The surface this binder covers lies on a bacterial Roadblock/LAMTOR2 domain-containing protein, and consists of an alanine-rich helix, a helix near the C-terminus, and neighboring loops. The binder is a 78-residue miniprotein with three helices. All structures and changes in binding described here are computed predictions, unconfirmed by experiment.

Target: MMHRDPVPFLGPQEQQRLEQLITWYMDEAGLRAALLVDRTGRLLGSVGETDFDGTAFATLVAADFAAGDQLAVLLGEEDVSALCHHGEHRSMYLSDVGGRAILVALFDGRTTLGMVRLKARTVVPELAGLFAELARDGARTPGPLDPGWVSEAESEIDRLFAD

Starting binder: SNEEAREVMEILDLMAYVMQDAPDFLYYLLIISELKQILIEEVQNGTFDLKEFKRRHEDKLQLLRKRSHEVLAEIAAQ

Folding the sequences together gives this model.
Amino acid sequence: MMHRDPVPFLGPQEQQRLEQLITWYMDEAGLRAALLVDRTGRLLGSVGETDFDGTAFATLVAADFAAGDQLAVLLGEEDVSALCHHGEHRSMYLSDVGGRAILVALFDGRTTLGMVRLKARTVVPELAGLFAELARDGARTPGPLDPGWVSEAESEIDRLFAD
Amino acid sequence: SNEEAREVMEILDLMAYVMQDAPDFLYYLLIISELKQILIEEVQNGTFDLKEFKRRHEDKLQLLRKRSHEVLAEIAAQ
């Protein structure tokens, strides 16, 4: 079982920096849109043109990467670092970001997979660095870092079933 | 209400977060994805009702609850 470090909670300044980084990626790689998704399927940020609901899309992206991780294990690897979906009109490139998040590049014939991959190699470390800085600076992270979290999570989940 | 829908969405997200390291995470994440899509559509169409949503998806919601509690128990045992 692979352990994933969660994405730290982002304040307004960190959210702005995240959006600036993925905007840079979109512009430099010639993308239609760029999205950042955490491994549990939450949308962390989105820039550019999308014809779909980003929240619903983000969860499918996380599932896709999780399936890729399972395939990697079967091949004797630890995890997947990137995935590419080639479509007739649009393509999608997904990159692992420090084991915490997935960077999504949506693109078409205005650019190439080579350029999309090249620019991802620049921006991914910047995004990973942002998350690592937040973790070191004690930014609040959801989950097991808070004592008593298990009991709190059980209670919160059970609220959906109380009526 | 839109507040109730937001709360359901947050709980679905919490269950995904709880299960993220489980070996069967993909199976449950696909269920969560389906429920989120339905929830979003019903809110957009103005047809979301919490009681009806819970009734229609009872089996899936209970499956997610059960697995979430199992994983939380495993975390607590570490």

Each round makes one or more swaps in the parent sequence, the best binder so far.

## Round 1: Three swaps

Is D21R/L29M/L30V predicted to be a poorer binder than the parent sequence? Yes, it is poorer. The binder's loop residue Asp21 hydrogen-bonds to target His3 and the Arg4 backbone, and arginine loses both bonds. In helix 2, Leu29 rests on target Thr59, Ala62 and Ala63, while methionine keeps only Ala63. Position 30 makes little contact either way. Either loss could explain the result.

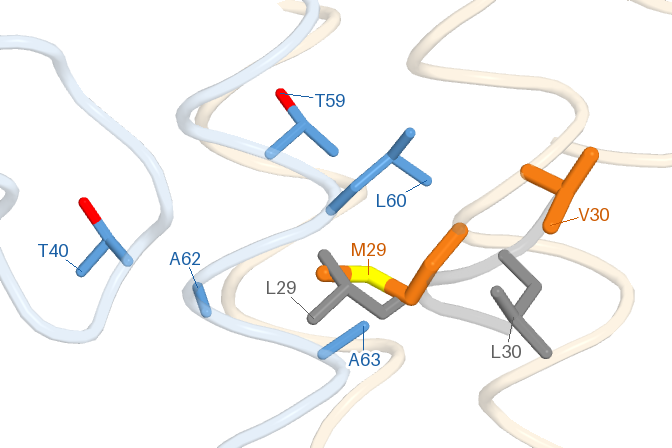
L29M/L30V near target Thr59, Leu60, Ala62 and Ala63, with old side chains gray, new ones orange and target residues blue. In every panel, a dashed line is a polar contact in that particular model; the text counts only contacts that most of the models share.

## Round 2: Position 13

Does D13N impair predicted binding? No, it improves it. In helix 1, asparagine still lies against target Arg42 but gives up aspartate's salt bridge. Nearby, binder Met9 gains contact with target Thr55, and binder Leu14 with target Pro6 and Val7. The helix may settle better, though the contacts at position 13 do not explain the gain. D13N is carried forward.

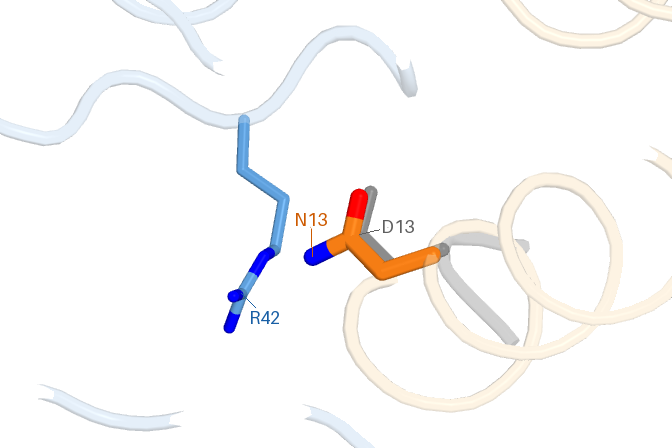
D13N beside target Arg42.

## Round 3: Position 69

Does H69F outperform the parent sequence in predicted binding? Yes, it does. In helix 3, histidine hydrogen-bonds to target Asp158, whereas phenylalanine lies across Glu154, Ile157 and Asp158. Covering Ile157 and the carbon portions of the acidic side chains seems worth more than that bond. H69F is kept.

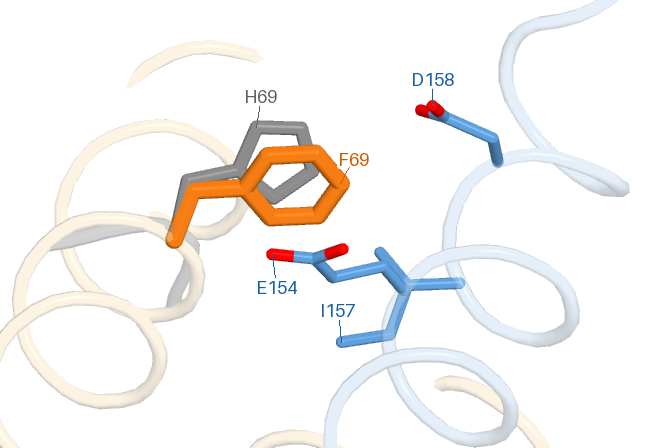
H69F with target Glu154, Ile157 and Asp158.

## Round 4: Position 44

Is Q44E expected to be a poorer binder? Yes, poorer. Gln44 in helix 2 hydrogen-bonds to target Asp53. Glutamate has nearly the same shape, but cannot donate that bond and brings two negative charges together, which probably accounts for the decline.

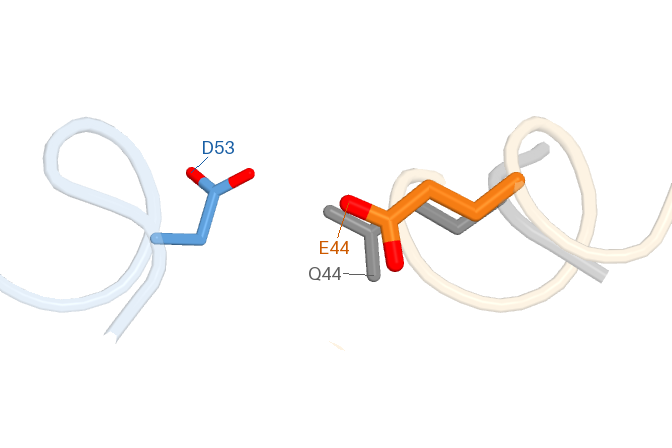
Q44E beside target Asp53.

## Round 5: Position 16

Does A16E impair modelled binding? Yes, severely. Ala16 in helix 1 sits against target Thr40. Glutamate finds no stable partner, the binder shifts, and its Met9, Asn13 and Leu14 lose contacts. The spot seems to lack room for a longer, charged side chain.

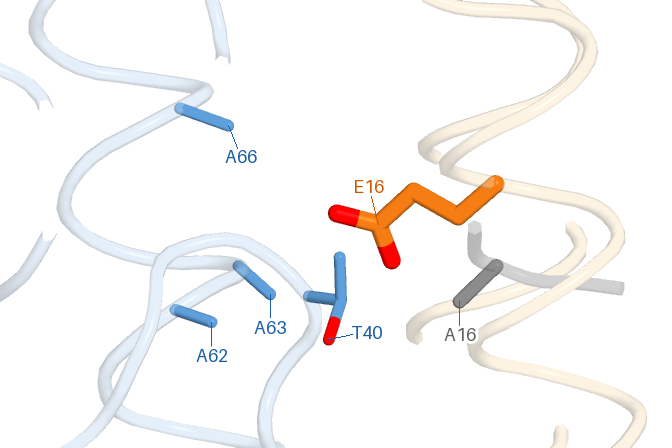
A16E with target Thr40, Ala62, Ala63 and Ala66.

## Round 6: Position 58

Is E58A predicted to outperform the parent sequence? No, they are on par. Neither side chain at this helix 3 position makes lasting contact with the target, so the interface has little to gain or lose. The parent sequence stays.

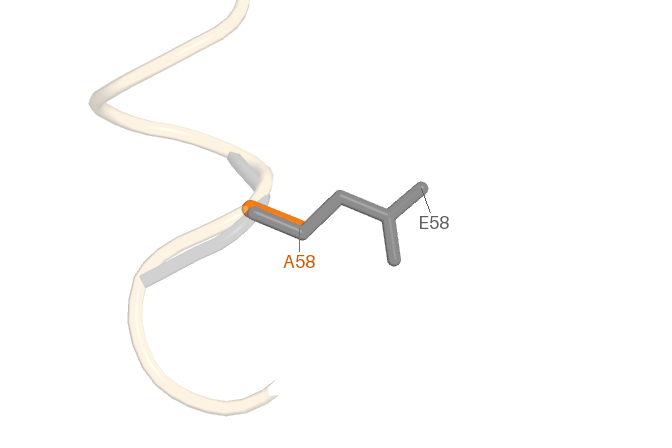
E58A, with no target residue close enough to draw.

## Round 7: Position 7

Is E7L a poorer binder in the prediction? No, it is about equivalent. Glu7 in helix 1 forms a salt bridge with target Arg159, and leucine rests against that arginine instead. Nonpolar contact apparently compensates for the charge pair. The swap is not adopted in this round.

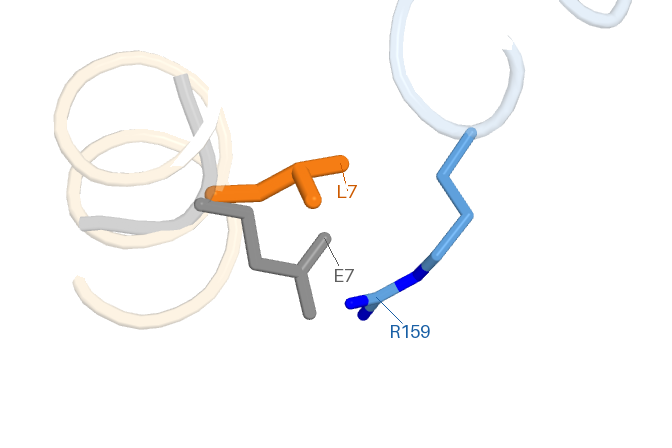
E7L beside target Arg159.

## Round 8: Position 54

Does K54E impair computed binding? Yes, it does. Lys54 in helix 3 touches target Leu160, hydrogen-bonds to its backbone and pairs with target Asp163. Glutamate retains only the contact with Leu160. A negative charge near the target's acidic C-terminus is a plausible cause.

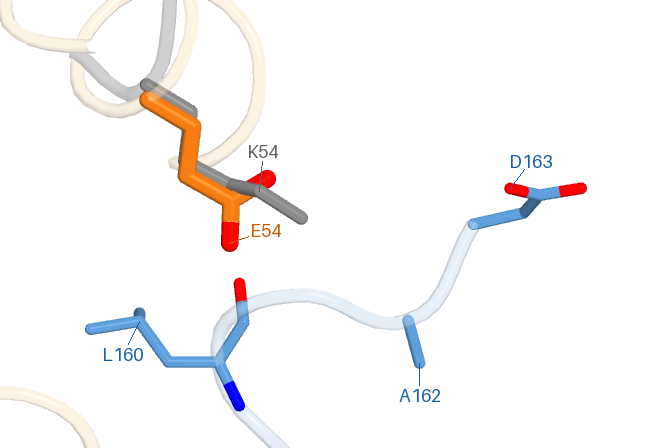
K54E with target Leu160, Ala162 and Asp163.

## Round 9: Three swaps

Does A16K/I40V/F69W outperform the parent sequence in modelled binding? No, it underperforms. The binder shifts, and Lys16 leaves target Thr40 to hydrogen-bond with the backbone of target Leu134, Ala135 and Asp137. In helix 2, the shorter Val40 loses isoleucine's contacts with target Asp53, Thr55 and Ala56. Of phenylalanine's partners, Trp69 keeps only Asp158. The shift echoes A16E, but no single swap can be blamed.

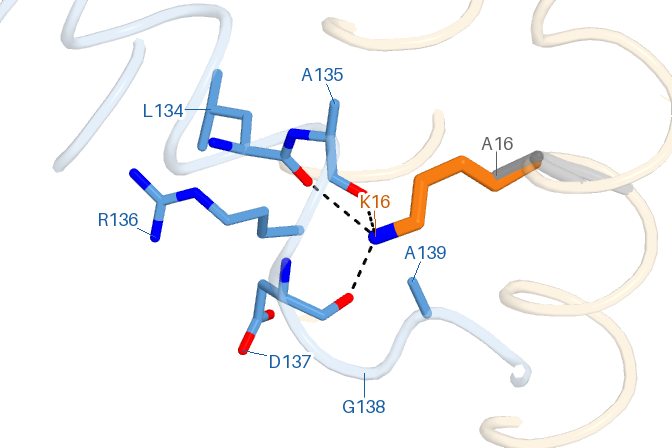
A16K near target Leu134, Ala135 and Asp137, with the old binder laid onto the new pose.

## Round 10: Position 65

Is R65Y predicted to be a poorer binder? No, an equivalent one. Arg65 in helix 3 forms a salt bridge with target Asp158 and leans on Phe161. Tyrosine hydrogen-bonds to Asp158, keeps Phe161 and adds Ile157, while binder Gln62 and Phe69 each lose a contact. The exchanges appear to balance, and arginine stays.

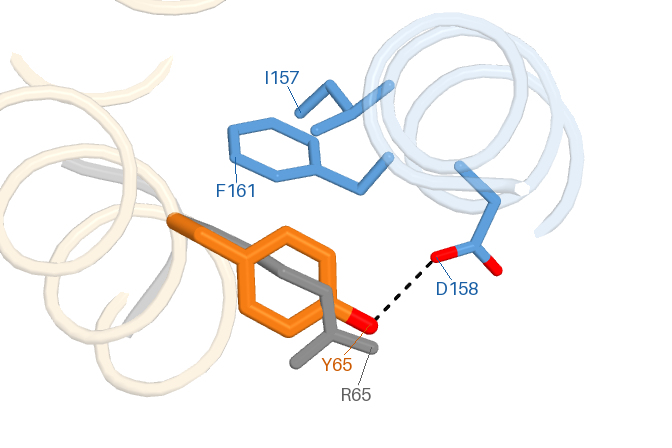
R65Y with target Ile157, Asp158 and Phe161.

## Round 11: Three swaps

Does L29Y/Q62D/S68V impair predicted binding? Yes, greatly. Tyr29 keeps leucine's contacts with target Ala62 and Ala63, and hydrogen-bonds to the backbone of Thr40 and Thr59. In helix 3, Asp62 largely loses glutamine's contact with target Phe161, while position 68 only grazes target Ile157 before and after. Binder Met9 and Leu14 also lose contacts. The bulky ring may disturb the fit, but its effect is not isolated.

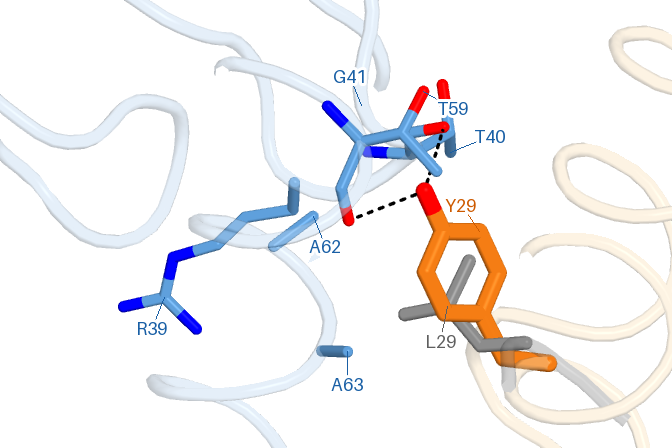
L29Y with target Thr40, Thr59, Ala62 and Ala63.

## Round 12: Position 29

Is L29F expected to outperform the parent sequence? No, it falls short. The ring keeps target Ala62 and Ala63 but trades Thr59 for Thr40. Binder Leu26 and Leu30 lose target Ala63, and binder Ser33 loses Thr59. As the methionine and tyrosine variants also suggest, leucine's compact, branched shape seems best suited to this shallow surface.

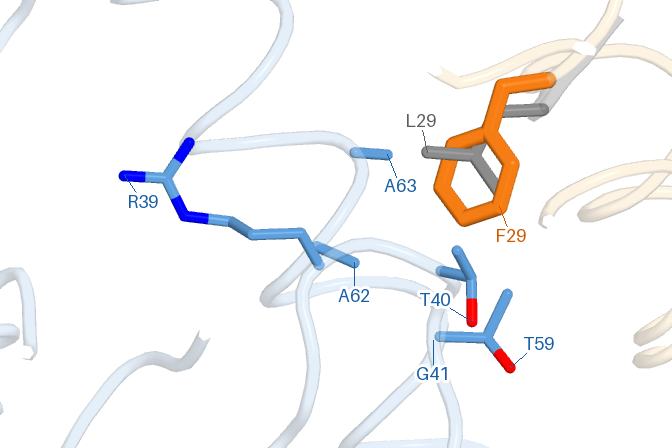
L29F with target Thr40, Thr59, Ala62 and Ala63.

## Round 13: Position 17

Is Y17F a poorer binder in the model? Yes, far poorer. Tyr17 in helix 1 nestles among target Val7, Pro8, Thr40 and Trp149, and hydrogen-bonds to the Pro142 backbone. Without the hydroxyl, the ring loses that bond and keeps only Trp149 of those partners, meeting Asp5, Pro6 and Pro144 instead. Binder Leu14 also loses contacts. The hydroxyl probably holds the ring in place.

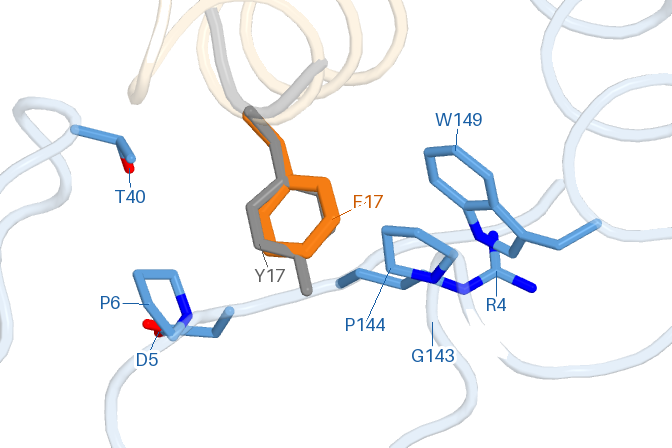
Y17F with target Asp5, Pro6, Thr40, Pro144 and Trp149.

## Round 14: Three swaps

Does E7L/K54N/L63A impair computed binding? No, it improves it. Leu7 again rests on target Arg159. Asn54 gives up lysine's hydrogen bond and salt bridge and only brushes target Leu160. Position 63 in helix 3 has no lasting target contact as leucine or alanine.

The contacts do not explain the gain. E7L alone made little difference, and the other swaps were not tried separately. Still, lysine's bonds appear dispensable, suggesting that K54E suffered from its negative charge. All three swaps are carried forward.

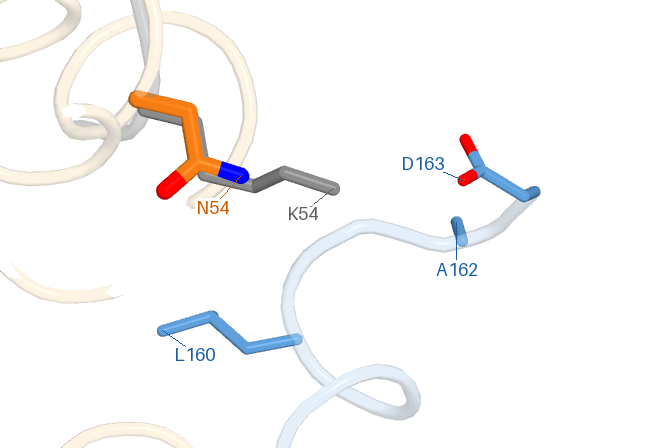
K54N with target Leu160, Ala162 and Asp163.

## Round 15: Three swaps

Does Y17H/I40A/I75L outperform the parent sequence in predicted binding? No, it underperforms badly. His17 keeps only target Trp149 and loses the bond to Pro142. Ala40 touches target Asp53 but no longer Thr55 or Ala56. In helix 3, Leu75 keeps isoleucine's contact with target Pro144 but loses Val150. Y17F makes position 17 a likely contributor, though all three sites lose contacts.

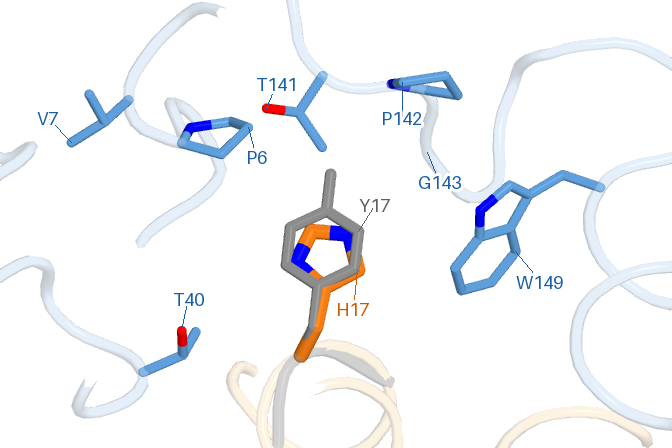
Y17H with target Val7, Thr40, Pro142 and Trp149.

## Round 16: Position 69

Is F69N predicted to be a poorer binder? Yes, much poorer. The small, polar asparagine only skims target Glu154 and no longer covers Ile157 or Asp158. Together with H69F, this suggests that the site rewards a nonpolar ring of phenylalanine's size.

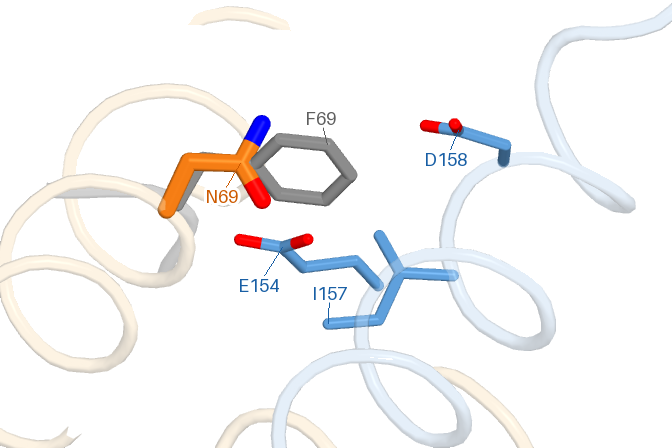
F69N with target Glu154, Ile157 and Asp158.

## What this target wants

The best design comes from round 14 and carries E7L/D13N/K54N/L63A/H69F. It is predicted to bind far better than the starting binder, with a confidently modelled interface.

Final binder: SNEEARLVMEILNLMAYVMQDAPDFLYYLLIISELKQILIEEVQNGTFDLKEFNRRHEDKLQALRKRSFEVLAEIAAQ

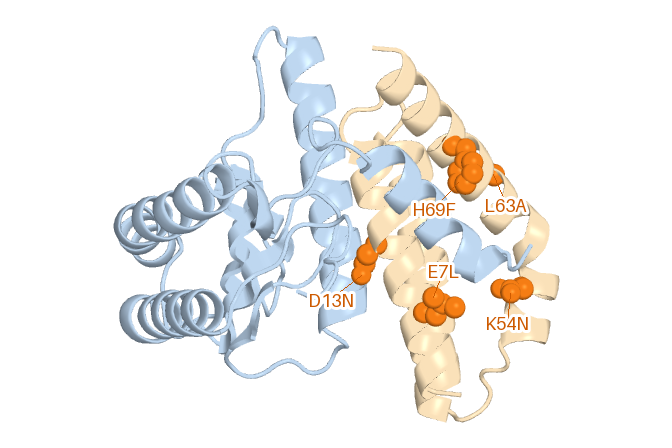
The final complex, with the target pale blue, the binder pale orange and side chains that differ from the start as orange spheres.

The predictions favor nonpolar coverage of the target's C-terminal helix. Binder Phe69 has the clearest support, covering target Ile157 and its acidic neighbors. Binder Ile11, Leu14, Met15, Val18, Leu61 and Leu72 also line this helix, though they were never varied. Against the alanine-rich helix, the models favor leucine at binder position 29 and, less certainly, isoleucine at 40.

In helix 1, they favor a small residue at 16, tyrosine with its hydroxyl at 17, and asparagine over aspartate at 13. In helix 2, they favor a hydrogen-bond donor at 44, facing target Asp53. The salt bridges from binder positions 7, 13, 54 and 65 all appear replaceable, and position 58 tolerates alanine.

The predictions argue against negative charges at binder positions 44 and 54, long charged side chains at 16, aromatic rings at 29, a small polar residue at 69, and removing the hydroxyl of Tyr17.